# Mutating an antibody against an ArnR1-like winged helix-turn-helix protein

The target is an ArnR1-like winged helix-turn-helix domain-containing protein from Myxococcota.

Target sequence: MNGFADTQALPLLRLIVELRDADIPSNAVYLAAVSEYDHDAIDACLALLEAEQLICWSARGEQWTPTLRGLAIALNLPSFELGKPSFASSSSVKVA

Starting antibody Fv: VH: EVQLVESGGGLVQPGGSLRLSCAASGYNLSSKMLHWVRQAPGKGLEWVGYNIPDAGVTNYNEKFKGRFTISSDKSKNTAYLQMNSLRAEDTAVYYCSRVGYFLSSAYWGQGTLVTVSS VL: DIQMTQSPSSLSASVGDRVTITCRASQAIGLILAWYQQKPGKAPKLLIYSASSLKTGVPSRFSGSGSGTDFTLTISSLQPEDFATYYCQELTLETSTFGQGTKVEIK

Backbone model:
Amino acid sequence: MNGFADTQALPLLRLIVELRDADIPSNAVYLAAVSEYDHDAIDACLALLEAEQLICWSARGEQWTPTLRGLAIALNLPSFELGKPSFASSSSVKVA
Amino acid sequence: EVQLVESGGGLVQPGGSLRLSCAASGYNLSSKMLHWVRQAPGKGLEWVGYNIPDAGVTNYNEKFKGRFTISSDKSKNTAYLQMNSLRAEDTAVYYCSRVGYFLSSAYWGQGTLVTVSS
Amino acid sequence: DIQMTQSPSSLSASVGDRVTITCRASQAIGLILAWYQQKPGKAPKLLIYSASSLKTGVPSRFSGSGSGTDFTLTISSLQPEDFATYYCQELTLETSTFGQGTKVEIK
């Protein structure tokens, strides 16, 4: 994963999983509403997560849902503040 | 920097009405979930409701449905709490709060006091 | 409707003590539970979200645990600045509820 993926997309994936567990819709408007992300960052992160097959769009639910692969990745992510872009490399590094 | 400032509190008689304002700066209020929370003197926190303006969603504590209305004005970056049919029990400090995460209310205003008394 | 019952309502403890505060939900709420600290005349301050996640900048002596109906806030070594009232809060899609609060007094 590159720096954008580690610091922005993966924390958003974790938020999508937490919203799913809370029955809160994971569409772009809700994701922006409950997080520190702006709409442009949300759109970019969703596009990356979809391209990596970590989320898929549920037309019936009108929301993003994690795939099985996305859920597995989210459960192995380091701890960070939900809904806030994080710098995963700064604390658990990656600095050798 | 994100800031929230409540205003519009004051003394009002039972049965009266009052509109509180929550002026936001440092972010676009319409894009975020905003909560109203109150605290009666010496008592605990009580959730009033939330609004997500861009989603067109507003939800209320059932206790206040019909009497309190949450709204916002995007052009002024301001949320409102309209309170009608006020009772002595509505005397409280009223806060607005932006949720940064689930239940994460990282940004709170200073509160505005509403006193309902004859 | 979900009711949150917080206990104890108040406690007194010495600096260095381990303090435990509990919240019980009337029905299962998953992990969407937060803990707040409030000092007199101030707005609440978020400590813990999603039951166990420590907010950035909050001292590591604070921790949260639990799921479903039973949740706990722990202060591993009470400091003088921890004198405050603590609240839990749950959120569902439609509603939210605070616990009644726990006042922590330092001897």
């Amino acid at each position: 994963m590159n720096g954008f993926a580690d610091t922005q997309a993966l924390p958003l994936l974790r938020l999508i999983v937490e919203l799913r567990d809370a029955d809160i819709p994971s569409n772009a408007v809700y994701l922006a509403a409950v997080s520190e992300y702006d709409h442009d960052a949300i759109d970019a992160c969703l596009a990356l997560l979809e391209a990596e097959q970590l989320i898929c769009w549920s037309a019936r639910g009108e929301q993003w849902t994690p795939t099985l692969r996305g859920l597995a990745i989210a459960l192995n992510l380091p701890s960070f503040e939900l809904g806030k872009p994080s710098f995963a490399s700064s604390s658990s590094v990656k600095v050798a | 920097e994100v800031q929230l400032v409540e205003s519009g509190g004051g003394l009002v008689q039972p049965g009266g009405s009052l509109r509180l304002s929550c002026a936001a700066s440092g972010y676009n209020l319409s894009s975020k979930m905003l909560h109203w929370v109150r605290q009666a003197p010496g008592k605990g926190l009580e959730w009033v409701g939330y609004n997500i303006p861009d989603a067109g969603v507003t939800n209320y504590n059932e206790k206040f449905k019909g009497r309190f209305t949450i709204s916002s004005d995007k052009s002024k970056n301001t949320a409102y709490l309209q309170m009608n049919s006020l009772r002595a029990e509505d005397t409280a400090v009223y806060y607005c709060s932006r949720v940064g995460y689930f239940l994460s209310s990282a940004y709170w205003g200073q509160g505005t006091l509403v006193t309902v008394s004859s | 409707d979900i009711q949150m019952t917080q206990s104890p309502s108040s406690l007194s403890a010495s600096v260095g003590d381990r303090v435990t505060i509990t919240c019980r939900a009337s029905q299962a709420i998953g992990l969407i539970l937060a803990w707040y600290q409030q000092k007199p005349g101030k707005a609440p301050k978020l400590l813990i979200y999603s039951a166990s996640s420590l907010k950035t900048g909050v001292p590591s002596r604070f921790s949260g645990s639990g799921s479903g109906t039973d949740f706990t806030l722990t202060i591993s070594s009470l400091q003088p600045e921890d004198f405050a009232t603590y609240y839990c809060q749950e959120l569902t899609l439609e509603t939210s509820t605070f616990g009644q609060g726990t006042k922590v007094e330092i001897k």

All structures and binding outcomes here come from computation, and none has been measured.

## Round 1: H:V99I

What does H:V99I do in CDR-H3? It is predicted to weaken binding, so the parent sequence stays. H:V99 has no consistent target contact, yet with one more carbon the complex can no longer be modelled reliably. The contacts don't explain the loss. (H: and L: mark the heavy and light chains, each numbered sequentially; unprefixed residues are the target's.)

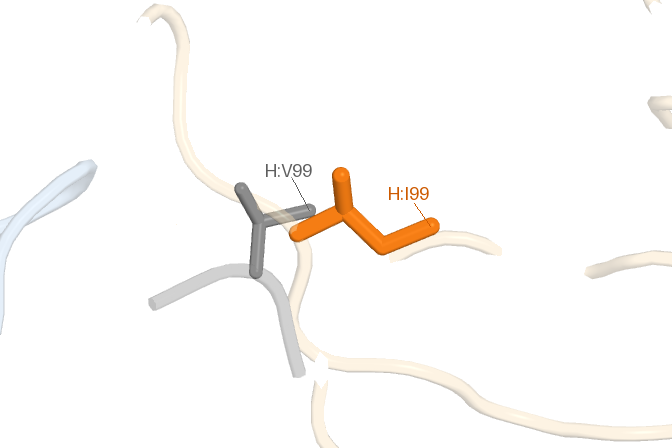
H:V99I overlaid on the parent's pose, with the old side chain gray, the new one orange and no target residue (blue in these close-ups) near enough to draw. In every panel, a dashed line is a polar contact in that particular model; a bond that most other predictions lack is treated as absent in the text.

## Round 2: H:I52V

How does H:I52V fare in CDR-H2? It ranks worse and is dropped. H:I52 rests against the target's Y30 and A33, while the valine variant has no dependable placement. Isoleucine's extra carbon probably helps cover this hydrophobic helix surface.

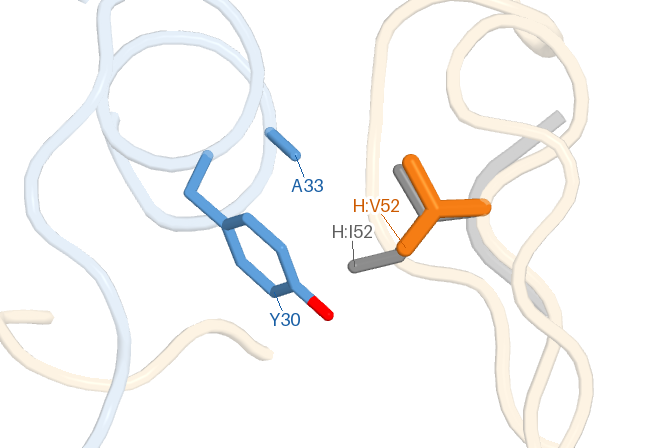
H:I52V overlaid on the parent's pose, beside target Y30 and A33.

## Round 3: H:A55K + L:Y49V

What about H:A55K + L:Y49V? The pair brings a large predicted loss and is discarded. In CDR-H2, H:A55 only grazes V29 and Y30. The framework residue L:Y49 lies against E81 and L82 and hydrogen-bonds to the L82 backbone. The variant's binding geometry is uncertain, and the effects of adding a long, charged chain and removing a ring can't be separated.

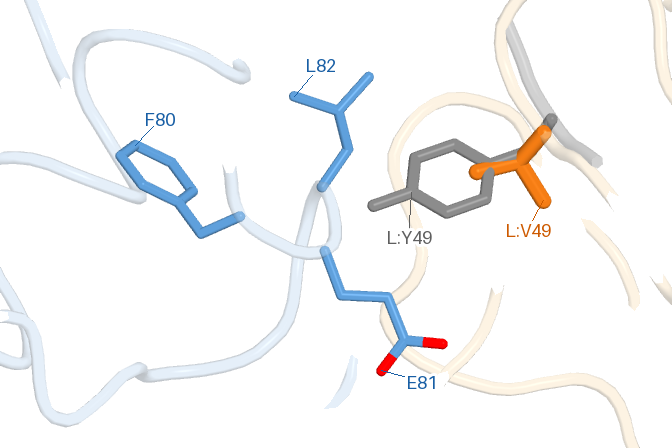
L:Y49V overlaid on the parent's pose, with target F80, E81 and L82.

## Round 4: H:S31Y + L:I32F

How do two aromatics, H:S31Y + L:I32F, affect the design? Predicted binding is reduced, and neither is kept. H:S31 in CDR-H1 shares a backbone hydrogen bond with A33, and L:I32 in CDR-L1 brushes E18 and A22. Either ring might crowd the interface, but the new complex is too uncertain to tell.

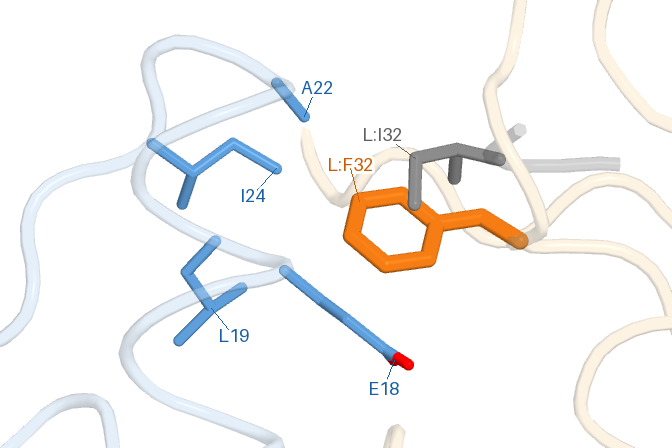
L:I32F with target E18, L19, A22 and I24.

## Round 5: H:D54Q

Does H:D54Q change anything in CDR-H2? It ranks worse, leaving the parent sequence in place. H:D54 sits in light contact with V29 and H39. Glutamine is longer and uncharged, and gives no trustworthy complex. Such faint contacts offer little explanation.

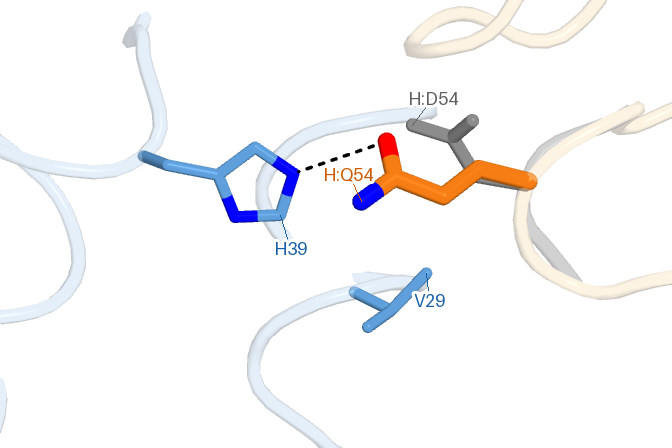
H:D54Q near target V29 and H39.

## Round 6: H:R98N

What happens with H:R98N in CDR-H3? It is predicted to weaken binding sharply and is set aside. H:R98 forms a salt bridge with E36 in a target loop, and the variant finds no convincing way to dock. Asparagine is polar, but it lacks the reach and positive charge that likely suit this glutamate.

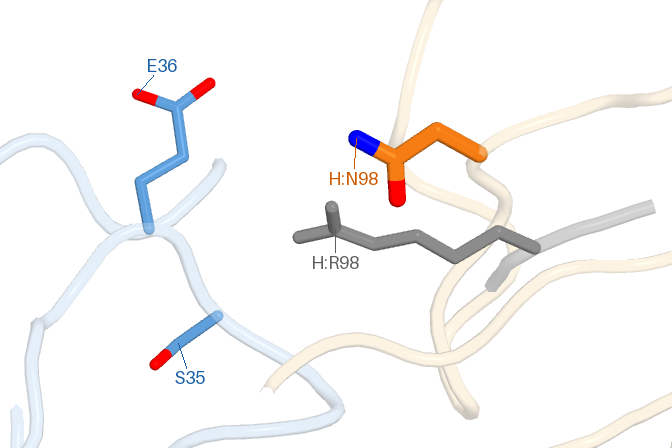
H:R98N beside target S35 and E36.

## Round 7: L:Y49T

And L:Y49T in the framework? Predicted binding is essentially unchanged, so the parent sequence stands. The small threonine gives up tyrosine's packing with E81 and L82 and its hydrogen bond to the L82 backbone, with nothing consistent in return. Those contacts apparently contribute less than their appearance suggests.

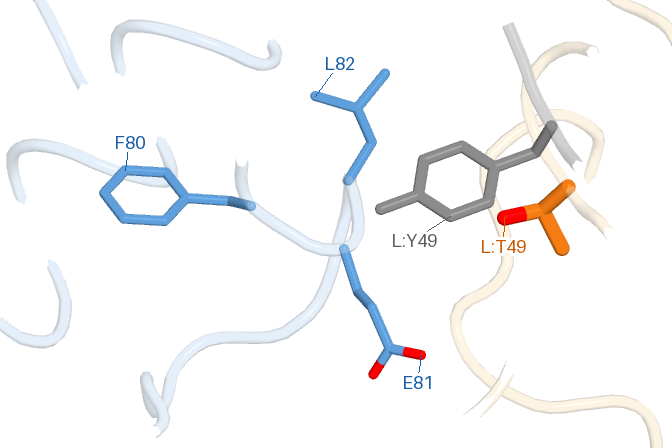
L:Y49T with target F80, E81 and L82.

## Round 8: H:R98I

How does a hydrophobic substitution, H:R98I, compare? It ranks far worse and is not kept. Isoleucine cannot replace the salt bridge to E36, and the antibody's placement becomes unreliable. With both a polar and a nonpolar replacement losing heavily, arginine's charge and length look important.

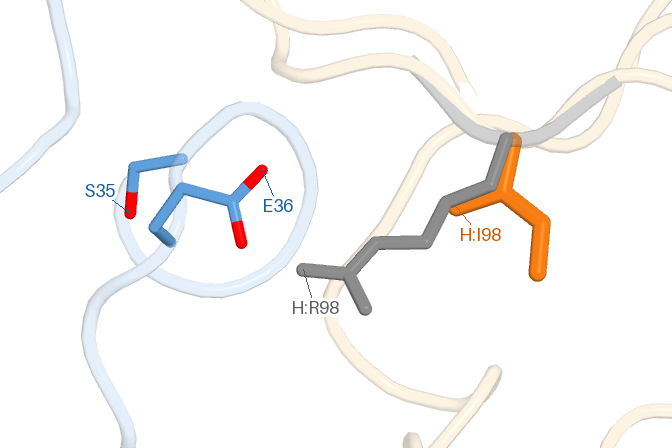
H:R98I overlaid on the parent's pose, beside target S35 and E36.

## Round 9: L:Y49M

What does L:Y49M bring? It ranks about level with the parent sequence, which stays. The flexible methionine holds none of tyrosine's contacts with E81 and L82. The antibody shifts on the target and H:L103 comes to lie against E36, which may compensate, though threonine has already suggested the ring is dispensable.

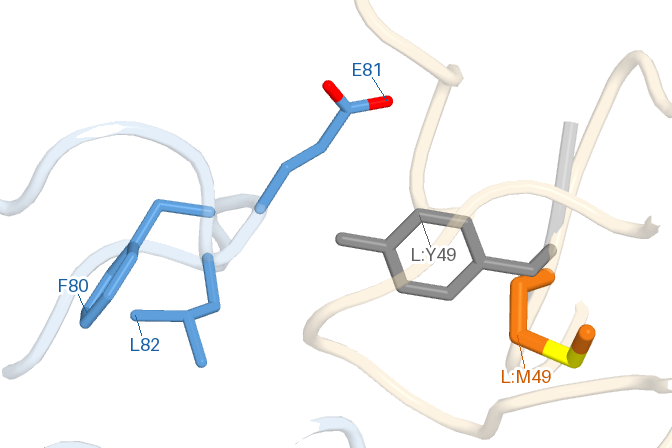
L:Y49M with target F80, E81 and L82.

## Round 10: H:G100V

What follows from H:G100V in CDR-H3? It is predicted to strengthen binding, and the variant becomes the parent sequence. Where glycine only skims V34, valine presses against E36, and H:Y107 gains a hydrogen bond to that same glutamate. The benefit may come from the added surface, or from valine restricting a flexible loop.

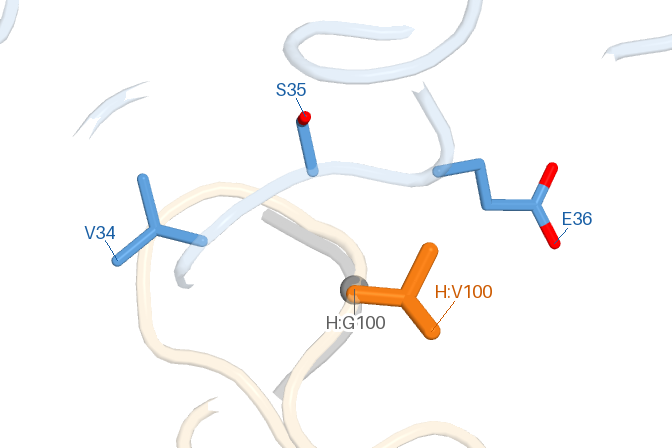
H:G100V with target V34, S35 and E36.

## Round 11: H:Y101E + L:Y49T

How does H:Y101E + L:Y49T fare? The result is a predicted loss, and both are dropped. In this parent, H:Y101 of CDR-H3 lightly touches V34 and L82; glutamate instead puts a negative charge near E81. L:T49 loses tyrosine's hold on L82, and L:K55 ends up near the similarly charged K84. Since L:Y49T was neutral earlier, repulsion from the new glutamate is a plausible cause, though it isn't tested alone.

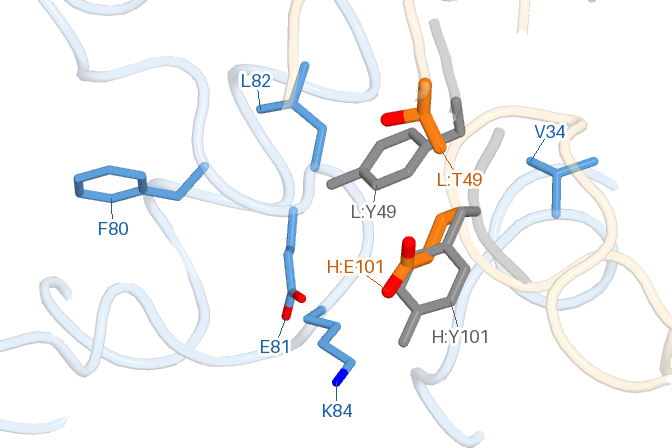
H:Y101E + L:Y49T with target V34, F80, E81, L82 and K84.

## Round 12: H:Y101V

What about H:Y101V at the same position? Predicted binding is improved, and the mutation is carried forward. Valine settles against L82, which tyrosine only grazed. L:K55 gains a salt bridge with E81 and L:L93 reaches P25, although H:F102 loses L15. A compact hydrophobic side chain seems to fit beside the target's leucine better than a large ring or an acid.

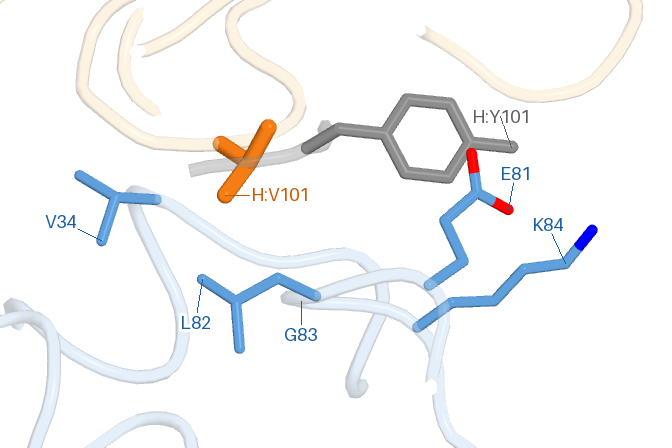
H:Y101V with target V34, E81, L82, G83 and K84.

## Round 13: H:L103F

Does H:L103F in CDR-H3 make a difference? It ranks worse and is discarded. Leucine sits against I24, whereas phenylalanine leaves I24 and merely brushes V34. H:V101 also loses L82. H:R98 regains its salt bridge to E36, absent in this parent, but the bulkier ring appears to disturb too much hydrophobic packing.

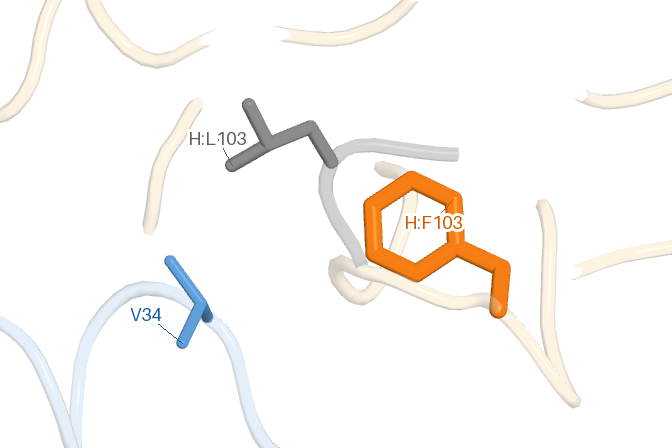
H:L103F near target V34, with the old binder overlaid on the new pose.

## Round 14: H:S31I + L:T56Y

What do H:S31I + L:T56Y do together? Predicted binding is greatly reduced, so the parent sequence remains. H:I31 touches H39 in place of serine's backbone hydrogen bond with A33. In CDR-L2, L:T56 hydrogen-bonds to E81 through both backbone and side chain, while tyrosine makes no lasting contact. Losing these bonds is a likely cost, but neither mutation can be singled out.

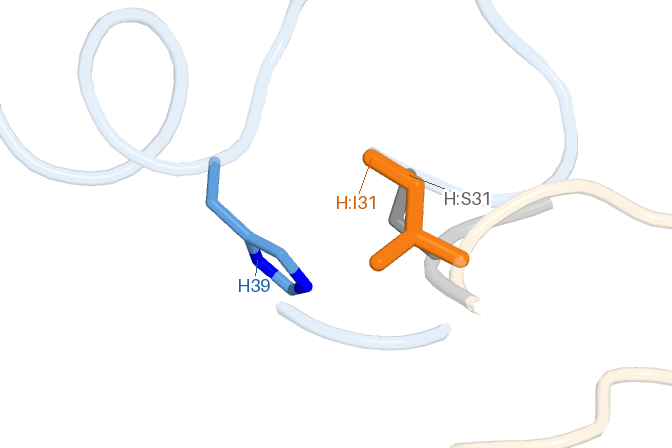
H:S31I beside target H39.

## Round 15: H:V100G

What happens on returning to glycine with H:V100G? It is predicted to weaken binding, and valine stays. Glycine trades packing against E36 for a faint touch on V34. Three more contacts go: H:V99 with V34, H:L103 with I24 and L:Y49 with L82. The H:R98 salt bridge to E36 returns, and H:V101 gains contact with L15 and a backbone hydrogen bond to V34, but these evidently don't compensate.

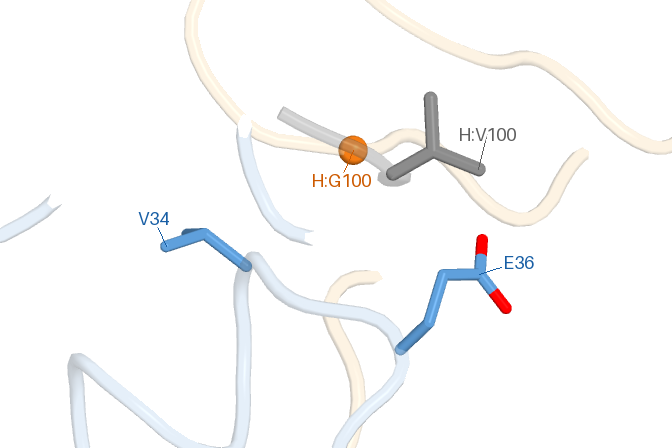
H:V100G with target V34 and E36.

## Round 16: H:V100G + H:S105P

And H:V100G + H:S105P, both in CDR-H3? This is a predicted gain, and the pair enters the parent sequence. Glycine again gives up packing against E36, now skimming V34, S35, E36 and G83. H:R98 swaps a hydrogen bond to the S35 backbone for the E36 salt bridge, H:F102 recovers L15, and H:A55 meets Y30, while L:L93 loses P25.

Because H:V100G alone ranks worse on the same parent, the proline makes the difference. Neither serine nor proline at H:105 holds a target contact, so the effect is probably indirect: proline restricts the backbone and may steady the loop's bound shape.

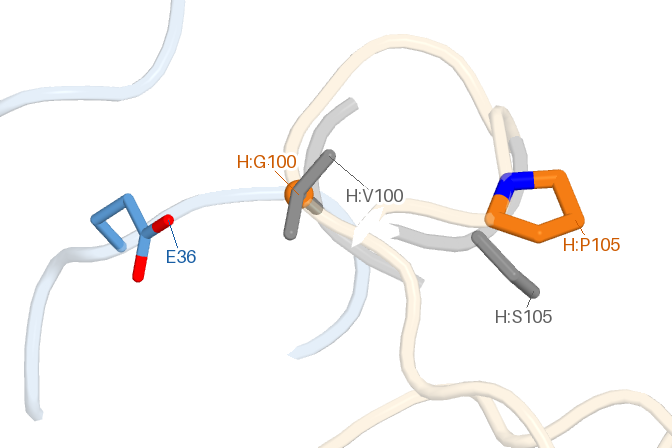
H:V100G + H:S105P with target E36.

## Round 17: L:Y49R + L:T56S

How does L:Y49R + L:T56S compare? Predicted binding is about the same, and the parent sequence is retained. Arginine exchanges tyrosine's contacts with E81 and L82 for a salt bridge to E18. Serine touches E81 without threonine's hydrogen bonds, and H:F102 loses L15 and L82. The new charge pair may simply offset these losses.

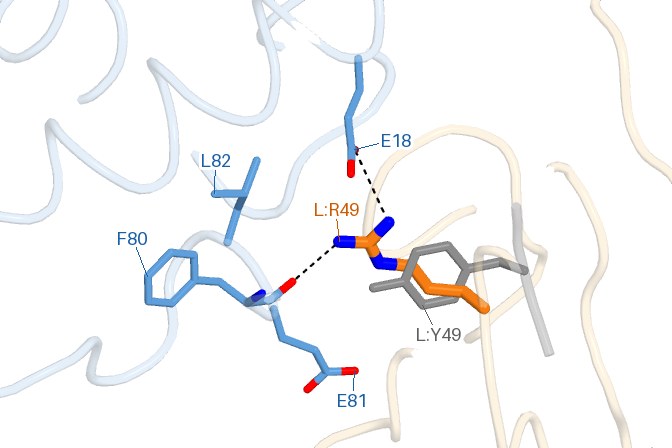
L:Y49R with target E18, F80, E81 and L82.

## Round 18: H:K32P

What does H:K32P do in CDR-H1? It ranks far worse and is dropped. H:K32 lies against A33 and hydrogen-bonds to the backbones of A32, S35 and Y37, where a target helix ends. Exposed carbonyls at such helix ends suit a positively charged donor. Proline cannot donate those bonds and may distort the loop, and no reliable complex emerges.

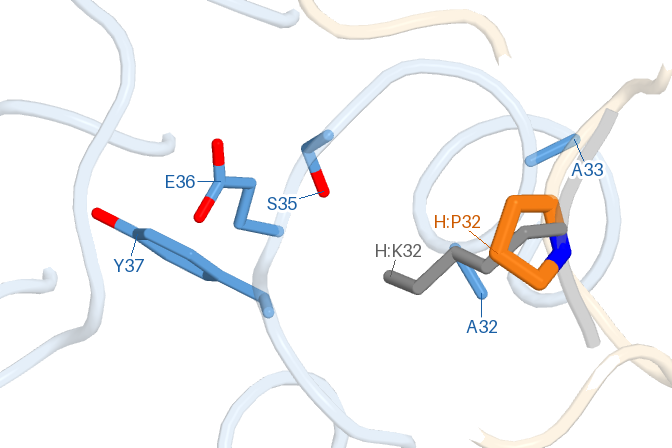
H:K32P with target A32, A33, S35, E36 and Y37.

## The resulting design

The best design comes from round 16. It ranks far better than the start, and its interface is predicted with confidence. With H:100 back at glycine, it differs only by H:Y101V + H:S105P.

Final sequence: VH: EVQLVESGGGLVQPGGSLRLSCAASGYNLSSKMLHWVRQAPGKGLEWVGYNIPDAGVTNYNEKFKGRFTISSDKSKNTAYLQMNSLRAEDTAVYYCSRVGVFLSPAYWGQGTLVTVSS VL: DIQMTQSPSSLSASVGDRVTITCRASQAIGLILAWYQQKPGKAPKLLIYSASSLKTGVPSRFSGSGSGTDFTLTISSLQPEDFATYYCQELTLETSTFGQGTKVEIK

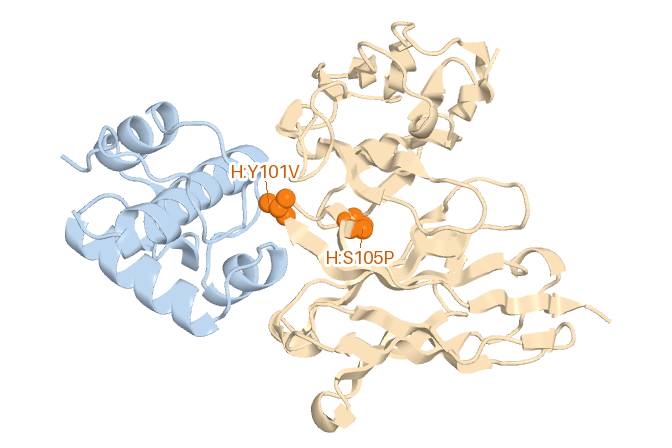
The final complex, with the target pale blue, the binder pale orange and the side chains changed from the start as orange spheres.

## What this target wants from a binder

The predictions favor long, positively charged side chains around the target's A32 to Y37 stretch: H:K32 to reach its backbone and H:R98 to pair with E36. Every replacement tried at these two positions brings a large predicted loss. H:M33 and H:Y107 add hydrogen bonds to A33 and E36, while L:K55 and L:T56 engage E81, though none of these four is tested alone.

On the hydrophobic surfaces, fit seems to count for more than bulk. The favored choices are isoleucine at H:52 for Y30 and A33, valine at H:99 for V34, valine at H:101 for L82, and leucine at H:103 for I24. H:F102, never mutated, spans L15, E18, L19 and L82. CDR-H3 shape also appears to matter: H:100 favors valine when H:105 is serine, but glycine paired with proline ranks higher still.

L:49 is comparatively tolerant despite its contacts. The predictions argue against shortening H:I52, enlarging H:V99 or H:L103, and putting glutamine at H:54. With less certainty, since these come from paired mutations, they also disfavor an acid near E81 and bulky residues at H:31 or L:56.